Interviewer: The target is a DUF4240 domain-containing protein from Mitsuaria sp. WAJ17, with this sequence: MSEDQFWALIDAARREAGDNLDERVSALGRQLHALSLEGIQAFQNQYDRCIHQAYRWDLWGAAYLMNGGCSDDGFLYFCHWLISEGRARFQATLADPDSLAEIPRRDYFDLELFAYEAPKAFEAKGGGELERDYNIELATPEGEEWDEDELPKLFPRLAAKYAS

The starting binder is a nanobody: EVQLVESGGGLVQAGGSLRLSCAASGSTISENPMRWYRQAPGKQRELVASINPFGITYYVDSVKGRFTISRDNAENTLYLQMNSLKPEDTAVYYCWDDPRRRGSPGYWGQGTQVTVSS

This is the structural model for those sequences.
């Protein structure tokens, strides 16, 4: 599965569901169920690469401002939501995390269940356990670790929008 | 100091119901993501249900339509209403509190045993 094919599936789920996050999860699940076992594994490989690309201190700082704090697990769940927003938002955010200020305000940014759709489809189709990269939790995020006091200077647009 | 105390577990026949409680102190649960996990003997701990600070809930497919996560902010207590229980729901159930702080693994309760007999 090419990067273009991967994002076509994600973008289609977003177009179908819009801002309804439960429907994004369901729409992705339906698309993945239509794939072969090899197709689902190839999808997961691209998904793992996206998580590794997003596993950065600056994105965690953005998530910290947007969610009013963000634990280690909270950051991973935020990354699942970010992928679900589609290719254009994902790439814009990697280039400039402060651009997340352009997203309409939500009360909380978390879509953990999006991560389970490929493993679920793989098992349901008789593939057993899908191969996934579990090692991200052992890695240190890329980039410079921040102190909370630095976040408004690092992300002025997000700070203006989400700081009270 | 954050403390989470689960209760309401027990032995119940298939098709029955239980209501689990998680009383929190040292943390204001309305401000944090909260979850129920379960762990059956010899298996990994798995997510059951979650509720975010704004009351949006998520459930794993195996419990959707049967289980309801909720909270009482005045009592600072998280709940799991479990209906139509099945033997496969037998596990130790844990509540989990996300402090929303970097470097914190979250807080776990001690767990409450749920046993569903056929």
């Amino acid at each position: 599965m090419s990067e273009d094919q991967f994002w076509a599936l994600i973008d289609a789920a977003r177009r179908e569901a819009g801002d309804n996050l439960d429907e994004r999860v369901s729409a992705l699940g339906r698309q993945l169920h239509a794939l072969s076992l090899e197709g689902i594994q190839a999808f997961q490989n691209q998904y793992d690469r996206c998580i590794h690309q997003a596993y950065r201190w600056d994105l965690w700082g953005a998530a910290y401002l947007m969610n009013g704090g963000c634990s280690d697990d909270g950051f991973l769940y935020f990354c699942h939501w970010l992928i679900s927003e589609g290719r254009a938002r994902f790439q814009a955010t990697l280039a400039d995390p402060d651009s997340l200020a352009e997203i309409p305000r939500r009360d909380y940014f978390d879509l953990e269940l999006f991560a389970y759709e490929a493993p679920k489809a793989f098992e349901a189709k008789g593939g057993g356990e899908l191969e996934r990269d579990y090692n991200i939790e052992l890695a240190t995020p890329e980039g410079e670790e921040w102190d909370e006091d630095e976040l408004p200077k690092l992300f002025p647009r997000l700070a203006a929008k989400y700081a009270s | 100091e954050v403390q989470l105390v689960e209760s309401g577990g027990g032995l119940v026949q298939a098709g029955g119901s239980l209501r689990l409680s998680c009383a929190a102190s040292g943390s204001t649960i309305s401000e944090n993501p909260m979850r129920w996990y379960r762990q059956a003997p010899g298996k990994q701990r798995e997510l059951v249900a979650s509720i975010n600070p704004f009351g949006i809930t998520y459930y794993v497919d195996s419990v959707k339509g049967r289980f309801t996560i909720s909270r009482d902010n005045a009592e600072n207590t998280l709940y799991l209403q479990m209906n139509s229980l099945k033997p496969e729901d037998t596990a130790v159930y844990y509540c989990w509190d996300d402090p929303r702080r970097r470097g914190s693994p979250g807080y776990w309760g001690q767990g409450t045993q749920v046993t569903v007999s056929s």

Where is the site?

Designer: It spans helices and loops of the target, including aromatic Trp57, Trp60, Tyr77, Tyr108 and Trp146, acidic Asp22, Asp107, Asp110, Glu112 and Glu145, several leucines, and the stretch from Asn67 to Gly74. Numbering runs sequentially along each chain, not by an antibody scheme. Every structure and binding effect here is computed, not measured.

Interviewer: The first candidate changes binder Asn52 to Thr, in CDR2. The starting design has no reliable pose from which to read contacts. Keep or toss?

Designer: Keep. Predicted binding improves greatly, and this becomes the current lead. Thr52 rests against target Tyr108. Its branched, partly nonpolar side chain probably suits that ring better than asparagine's amide does.

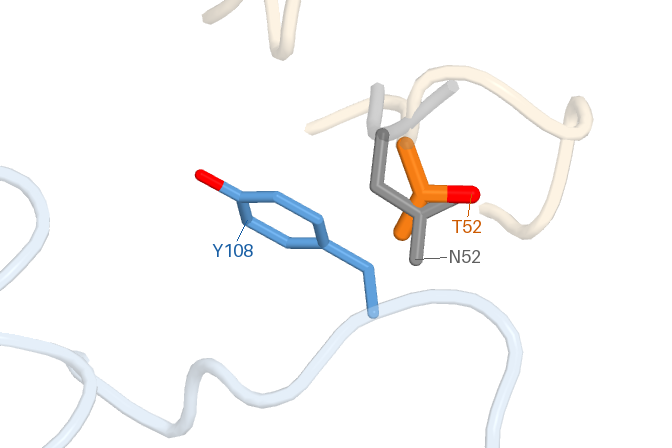
Binder Asn52 to Thr beside target Tyr108, with the old side chain gray, the new one orange and target residues blue. These views use one predicted model apiece and draw its polar contacts as dashes; the text follows the consensus of the predictions, so the two can differ.

Interviewer: Next are Pro33 to Val in CDR1 and Phe54 to Val in CDR2. The proline lies against target Tyr108, the phenylalanine against target Asp107. How does this candidate compare with the current lead?

Designer: It is predicted to bind much more weakly, with no dependable pose. Losing proline's rigidity may unsettle CDR1, but either mutation could be responsible.

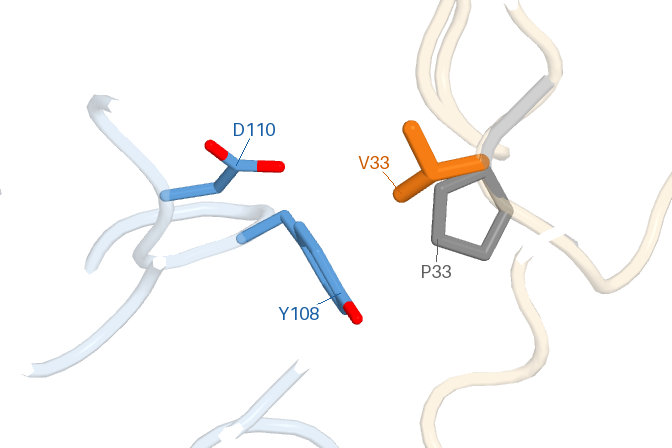
Binder Pro33 to Val, overlaid on the earlier pose, near target Tyr108 and Asp110.

Interviewer: Take Tyr58 to Phe with Arg102 to Gln. Tyr58, in CDR2, grazes target Leu21 and Leu113. Arg102, in CDR3, lies against target Trp57, Trp60 and Trp146, forms a salt bridge with Glu145 and hydrogen-bonds to the Trp146 backbone. Would you expect the pair to destabilise the complex?

Designer: Yes, the prediction is severe destabilisation, without a convincing pose. Glutamine lacks the positive charge that suits both tryptophan rings and glutamate, a plausible cause, though the mutations aren't separated.

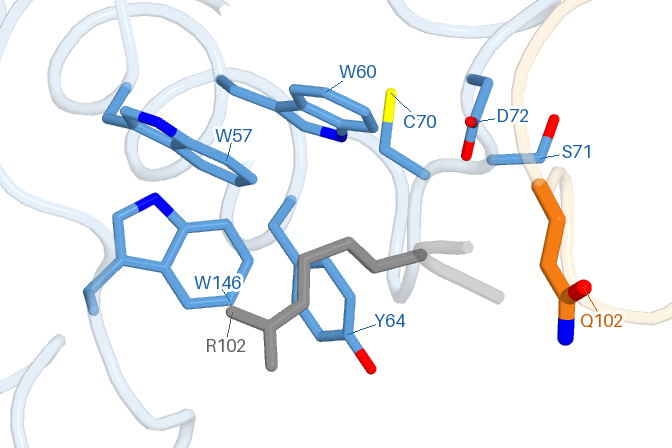
Binder Arg102 to Gln, overlaid on the earlier pose, near target Trp57, Trp60 and Trp146.

Interviewer: What do Ile56 to Asn and Arg100 to Glu do to affinity? Ile56, in CDR2, brushes target Asp107. Arg100, in CDR3, contacts target Gly69 and Tyr108, hydrogen-bonds to the Asn67 backbone and pairs backbone to backbone with Cys70.

Designer: They sharply reduce predicted affinity, and the pose becomes uncertain. Glutamate's side chain cannot donate a hydrogen bond as arginine's does, and the acidic site may repel it. Asn56 could contribute too.

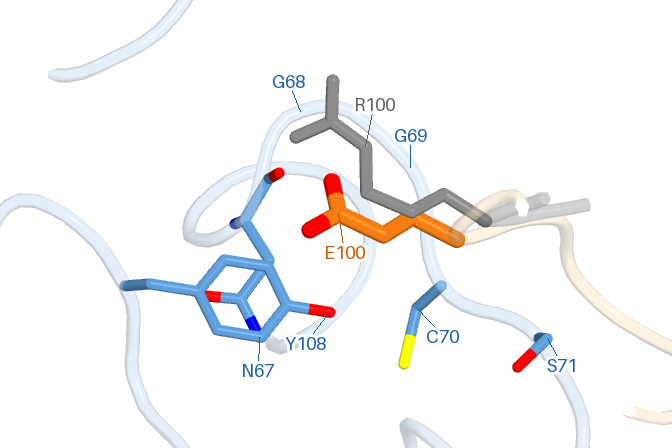
Binder Arg100 to Glu, overlaid on the earlier pose, near target Asn67 through Ser71 and Tyr108.

Interviewer: Now Arg35 to Tyr with Arg100 to Gly. Arg35, in CDR1, touches target Tyr77 and forms salt bridges with Asp110 and Glu112, while binder Arg100 lies along the target's Gly69 loop. Keep or toss?

Designer: Toss. Computed binding is far worse, and no clear pose emerges. Removing two positive side chains from an acidic interface is probably costly, though I can't divide the blame.

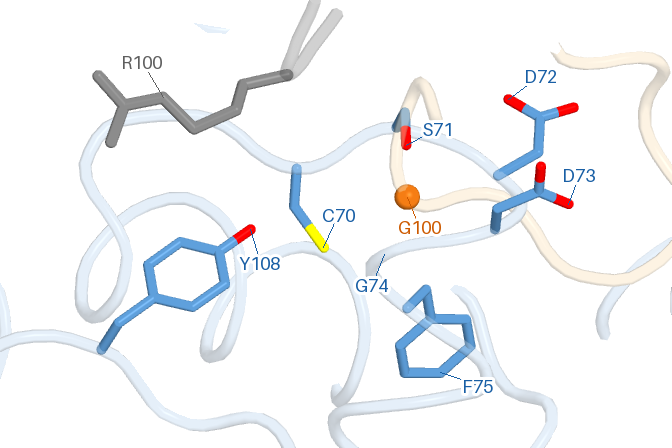
Binder Arg100 to Gly, overlaid on the earlier pose, near target Cys70 through Phe75 and Tyr108.

Interviewer: Pro33 to Asp, alone, replaces the proline against target Tyr108. Describe its binding relative to the current lead.

Designer: It is expected to be far weaker, and the binder can't be placed reliably. This position seems to need proline's nonpolar ring or its backbone constraint, and an acid may also be unwelcome near target Asp110.

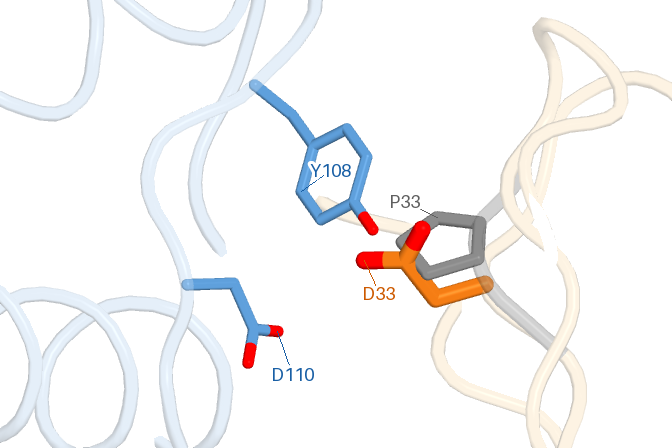
Binder Pro33 to Asp near target Tyr108 and Asp110.

Interviewer: Gly106 to Ala alters a CDR3 residue that only skims target Asp73. Would that destabilise the complex?

Designer: No, modelled stability stays about the same, and the current lead keeps glycine. Alanine skims Asp73 too, so there seems to be room for a methyl group. Binder Leu47 loses contact with target Tyr116, and binder Trp96 with target Asp73, at no evident cost.

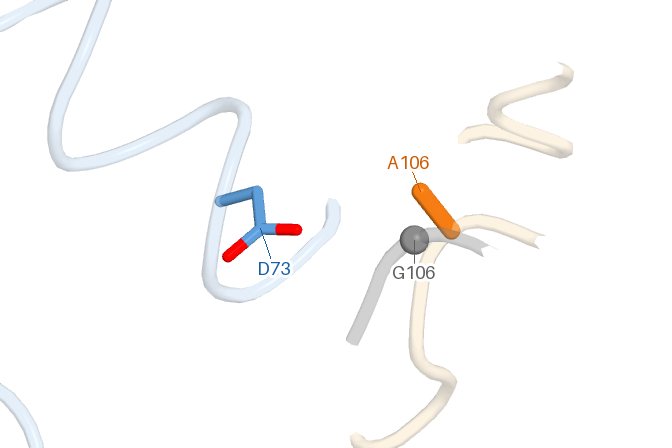
Binder Gly106 to Ala beside target Asp73.

Interviewer: A basic question: what does Arg100 to Ser alone do to affinity? That arginine reaches the target's Asn67 backbone, Gly69 and Tyr108.

Designer: It reduces predicted affinity steeply, leaving no trustworthy pose. Serine could in principle keep the backbone bond to target Cys70, so arginine's reach and charge probably matter. That also fits the candidates carrying glutamate or glycine here.

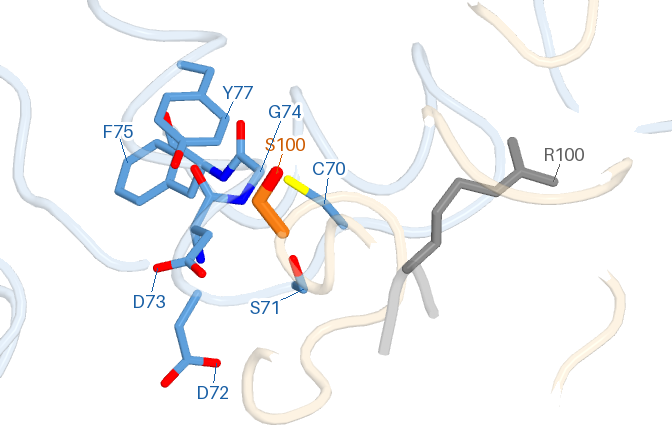
Binder Arg100 to Ser, overlaid on the earlier pose, near target Cys70 through Phe75 and Tyr77.

Interviewer: Consider Tyr59 to Phe in CDR2 with Arg101 to Gly in CDR3. The tyrosine just reaches target Leu113, and the arginine brushes target Cys70, Ser71 and Asp72. Keep or toss?

Designer: Toss. Predicted binding worsens greatly, and the pose is unresolved. Such light contacts don't explain the loss, though glycine might loosen CDR3.

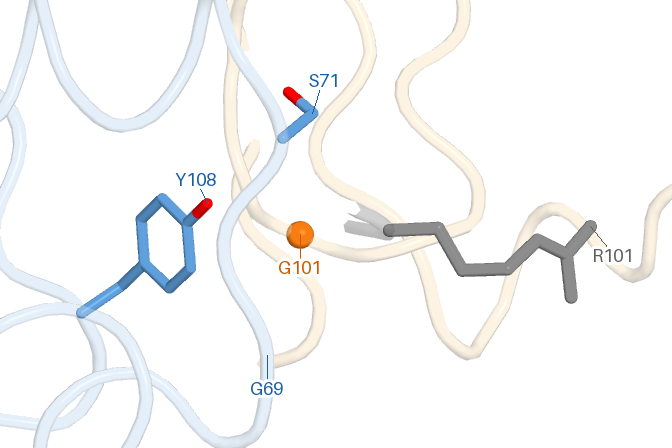
Binder Arg101 to Gly, overlaid on the earlier pose, near target Gly69, Ser71 and Tyr108.

Interviewer: Phe54 to Lys replaces the ring lying against target Asp107. How does that candidate bind?

Designer: More tightly, by prediction, and it becomes the current lead, carrying Thr52 along. Lys54 still contacts Asp107, and both its backbone and binder Thr52 now hydrogen-bond to that aspartate. Binder Leu47 parts from target Tyr116, and binder Arg100 from target Tyr108. Lysine plausibly suits an acidic neighbour better, although no salt bridge appears.

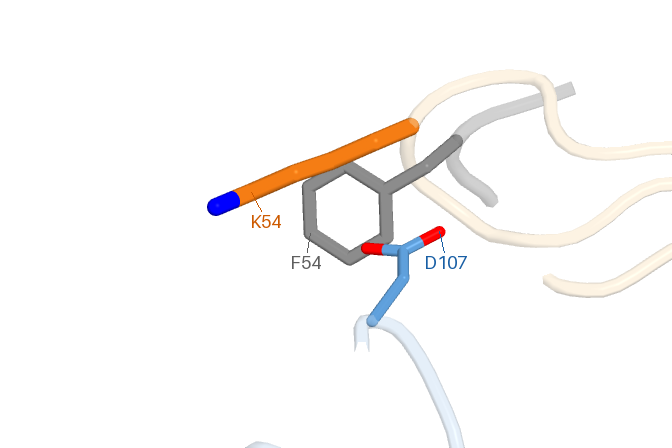
Binder Phe54 to Lys beside target Asp107.

Interviewer: Pro33 to Asp now comes with Arg102 to Pro, replacing the residues that meet target Tyr108 and the target's tryptophans and Glu145. Would you expect destabilisation?

Designer: Yes, the modelled complex is much less stable, with no settled pose. Asp33 is already damaging alone in the earlier lead, so this says little about Pro102.

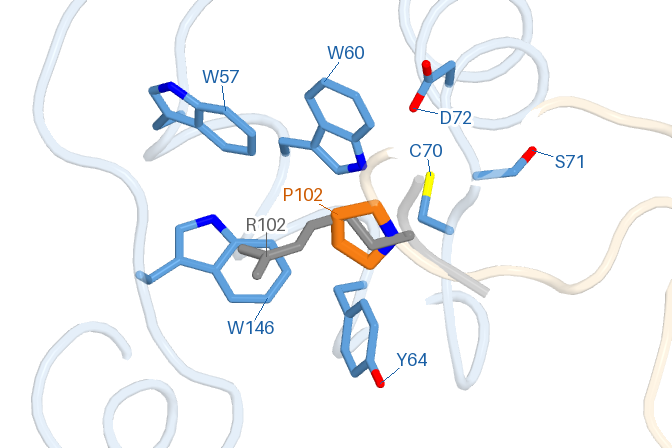
Binder Arg102 to Pro near target Trp57, Trp60 and Trp146.

Interviewer: Binder Pro53, in CDR2, sits against target Asp107 and Tyr108. What does Pro53 to Phe do to affinity?

Designer: It lowers computed affinity. Phe53 keeps the Tyr108 contact but not the one with Asp107, and binder Lys54 loses its backbone bond to that aspartate. Binder Arg100 gains a hydrogen bond to the target's Gly68 backbone, apparently too little to compensate. Proline probably shapes the turn facing Asp107.

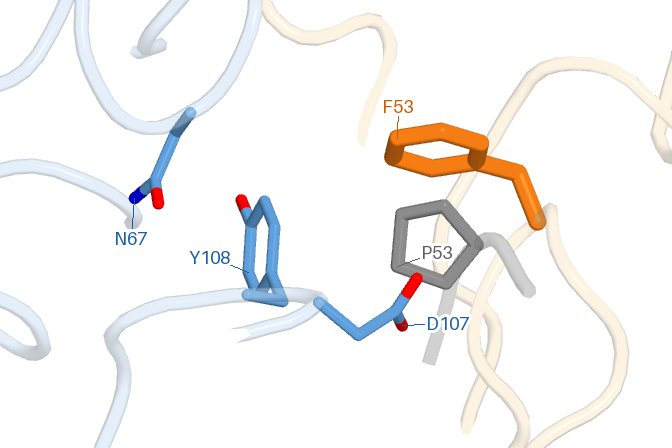
Binder Pro53 to Phe near target Asn67, Asp107 and Tyr108.

Interviewer: Next, Thr52 to Arg with Arg102 to Pro. The threonine hydrogen-bonds to target Asp107 and touches Tyr108, and the arginine sits among the target's tryptophans. Keep or toss?

Designer: Toss. Predicted binding is far poorer. Arg52 touches target Tyr108 and adds a salt bridge and backbone hydrogen bond with Asp110. Pro102 contacts target Trp57, Trp60, Tyr64 and Trp146, but the Glu145 salt bridge and Trp146 hydrogen bond vanish. Those losses may dominate, though this pair can't establish that.

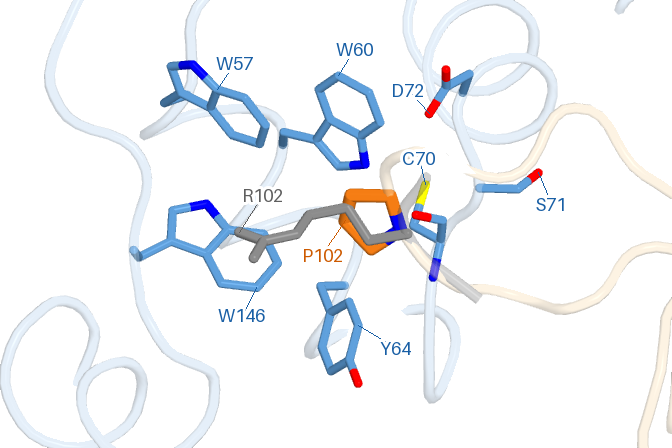
Binder Arg102 to Pro among target Trp57, Trp60, Tyr64 and Trp146.

Interviewer: And Arg102 to Pro by itself, at that same tryptophan and glutamate patch? How does it compare with the current lead?

Designer: It is predicted to bind far more weakly, and lacks a credible pose. So this mutation is enough to do the damage. Like glutamine, proline offers no positive charge, which the patch seems to need.

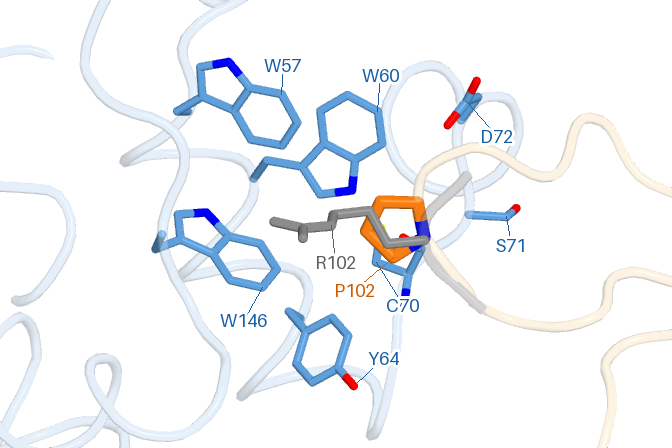
Binder Arg102 to Pro with target Trp57, Trp60, Tyr64 and Trp146.

Interviewer: Take Thr52 to Arg with Tyr58 to Arg. In the current lead, the threonine meets target Asp107 and Tyr108, while the tyrosine grazes target Leu21 and Asp22. Would these destabilise the complex?

Designer: No, it is predicted to be stabilised, and both mutations join Lys54 in the current lead. Arg52 lies against target Asp107 and Tyr108 and forms a salt bridge with Asp110. Arg58 runs along target Leu21, Leu111 and Leu113, pairing with Asp22 and Asp110. The backbones of binder Gly55 and Ile56 gain hydrogen bonds to target Asp107, while binder Ser104 loses its backbone bond to target Asp72. Better charge matching is the likely reason, but neither arginine can take the credit alone.

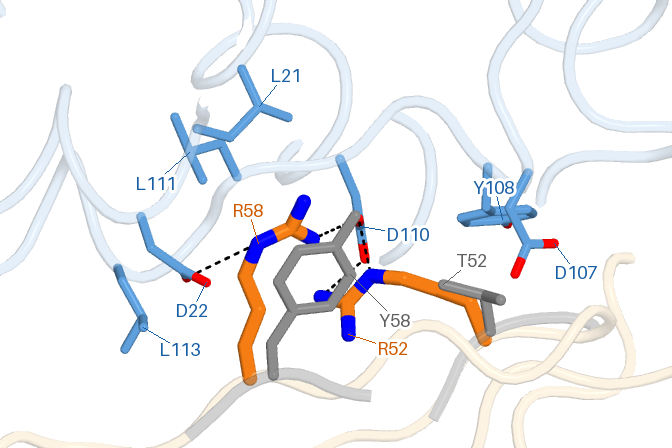
Binder Thr52 to Arg and Tyr58 to Arg near target Leu21, Asp22, Asp107, Tyr108 and Asp110.

Interviewer: On this lead, what do Pro33 to Asp and Arg102 to Pro do to affinity? The old residues still meet target Tyr108 and the tryptophan patch, respectively.

Designer: They cut expected affinity heavily, although a pose remains. Asp33 touches and hydrogen-bonds to target Tyr108. Pro102 meets the target's aromatic rings without arginine's polar bonds. Binder Lys54, Gly55 and Ile56 all lose their backbone bonds to target Asp107. The new hydrogen bond apparently cannot repay those losses.

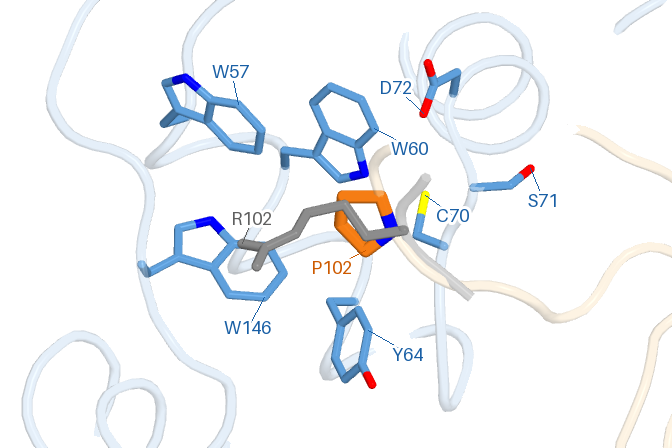
Binder Arg102 to Pro beside target Trp57, Trp60, Tyr64 and Trp146.

Interviewer: Now Pro53 to Tyr with Arg58 to Gln. The proline rests on target Tyr108, and the arginine spans the target's leucines, Asp22 and Asp110. Keep or toss?

Designer: Toss. Modelled binding falls sharply, with no reliable pose. Tyrosine may disturb the turn, as phenylalanine seems to, and glutamine cannot form salt bridges. Either or both could matter.

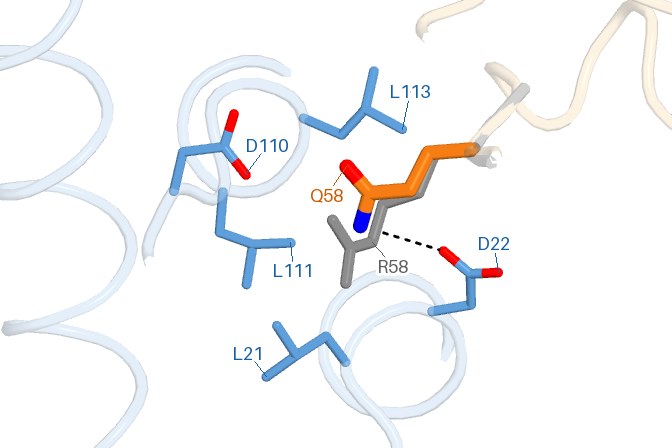
Binder Arg58 to Gln near target Leu21, Asp22, Asp110, Leu111 and Leu113.

Interviewer: Which design is best overall?

Designer: The one carrying Asn52 to Arg, Phe54 to Lys and Tyr58 to Arg. It has a confidently modelled interface and is predicted to bind far better than the start. Its sequence is: EVQLVESGGGLVQAGGSLRLSCAASGSTISENPMRWYRQAPGKQRELVASIRPKGITRYVDSVKGRFTISRDNAENTLYLQMNSLKPEDTAVYYCWDDPRRRGSPGYWGQGTQVTVSS

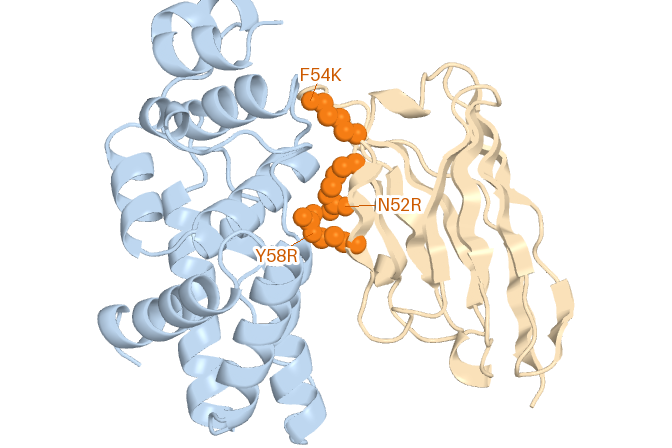
The whole final complex, with the target pale blue, the binder pale orange and side chains that differ from the start as orange spheres.

Interviewer: What does this target want from a binder?

Designer: The predictions favor long, positive side chains with specific partners. In CDR3, that means Arg102 for the target's tryptophans and Glu145, and Arg100 for the target backbone around Asn67. In CDR2, they favor Lys54 beside target Asp107, and Arg52 together with Arg58 for target Asp110, Asp22 and the nearby leucines. Binder Arg35 pairs with target Asp110 and Glu112, though its contribution is never isolated.

They also favor compact, rigid prolines at binder positions 33 and 53 against target Tyr108, and a CDR2 backbone placed to hydrogen-bond with target Asp107. They argue against an acid at binder position 33, a bulky ring at 53, and trading the arginine at 100 or 102 for a shorter, uncharged residue, even one that still touches the target.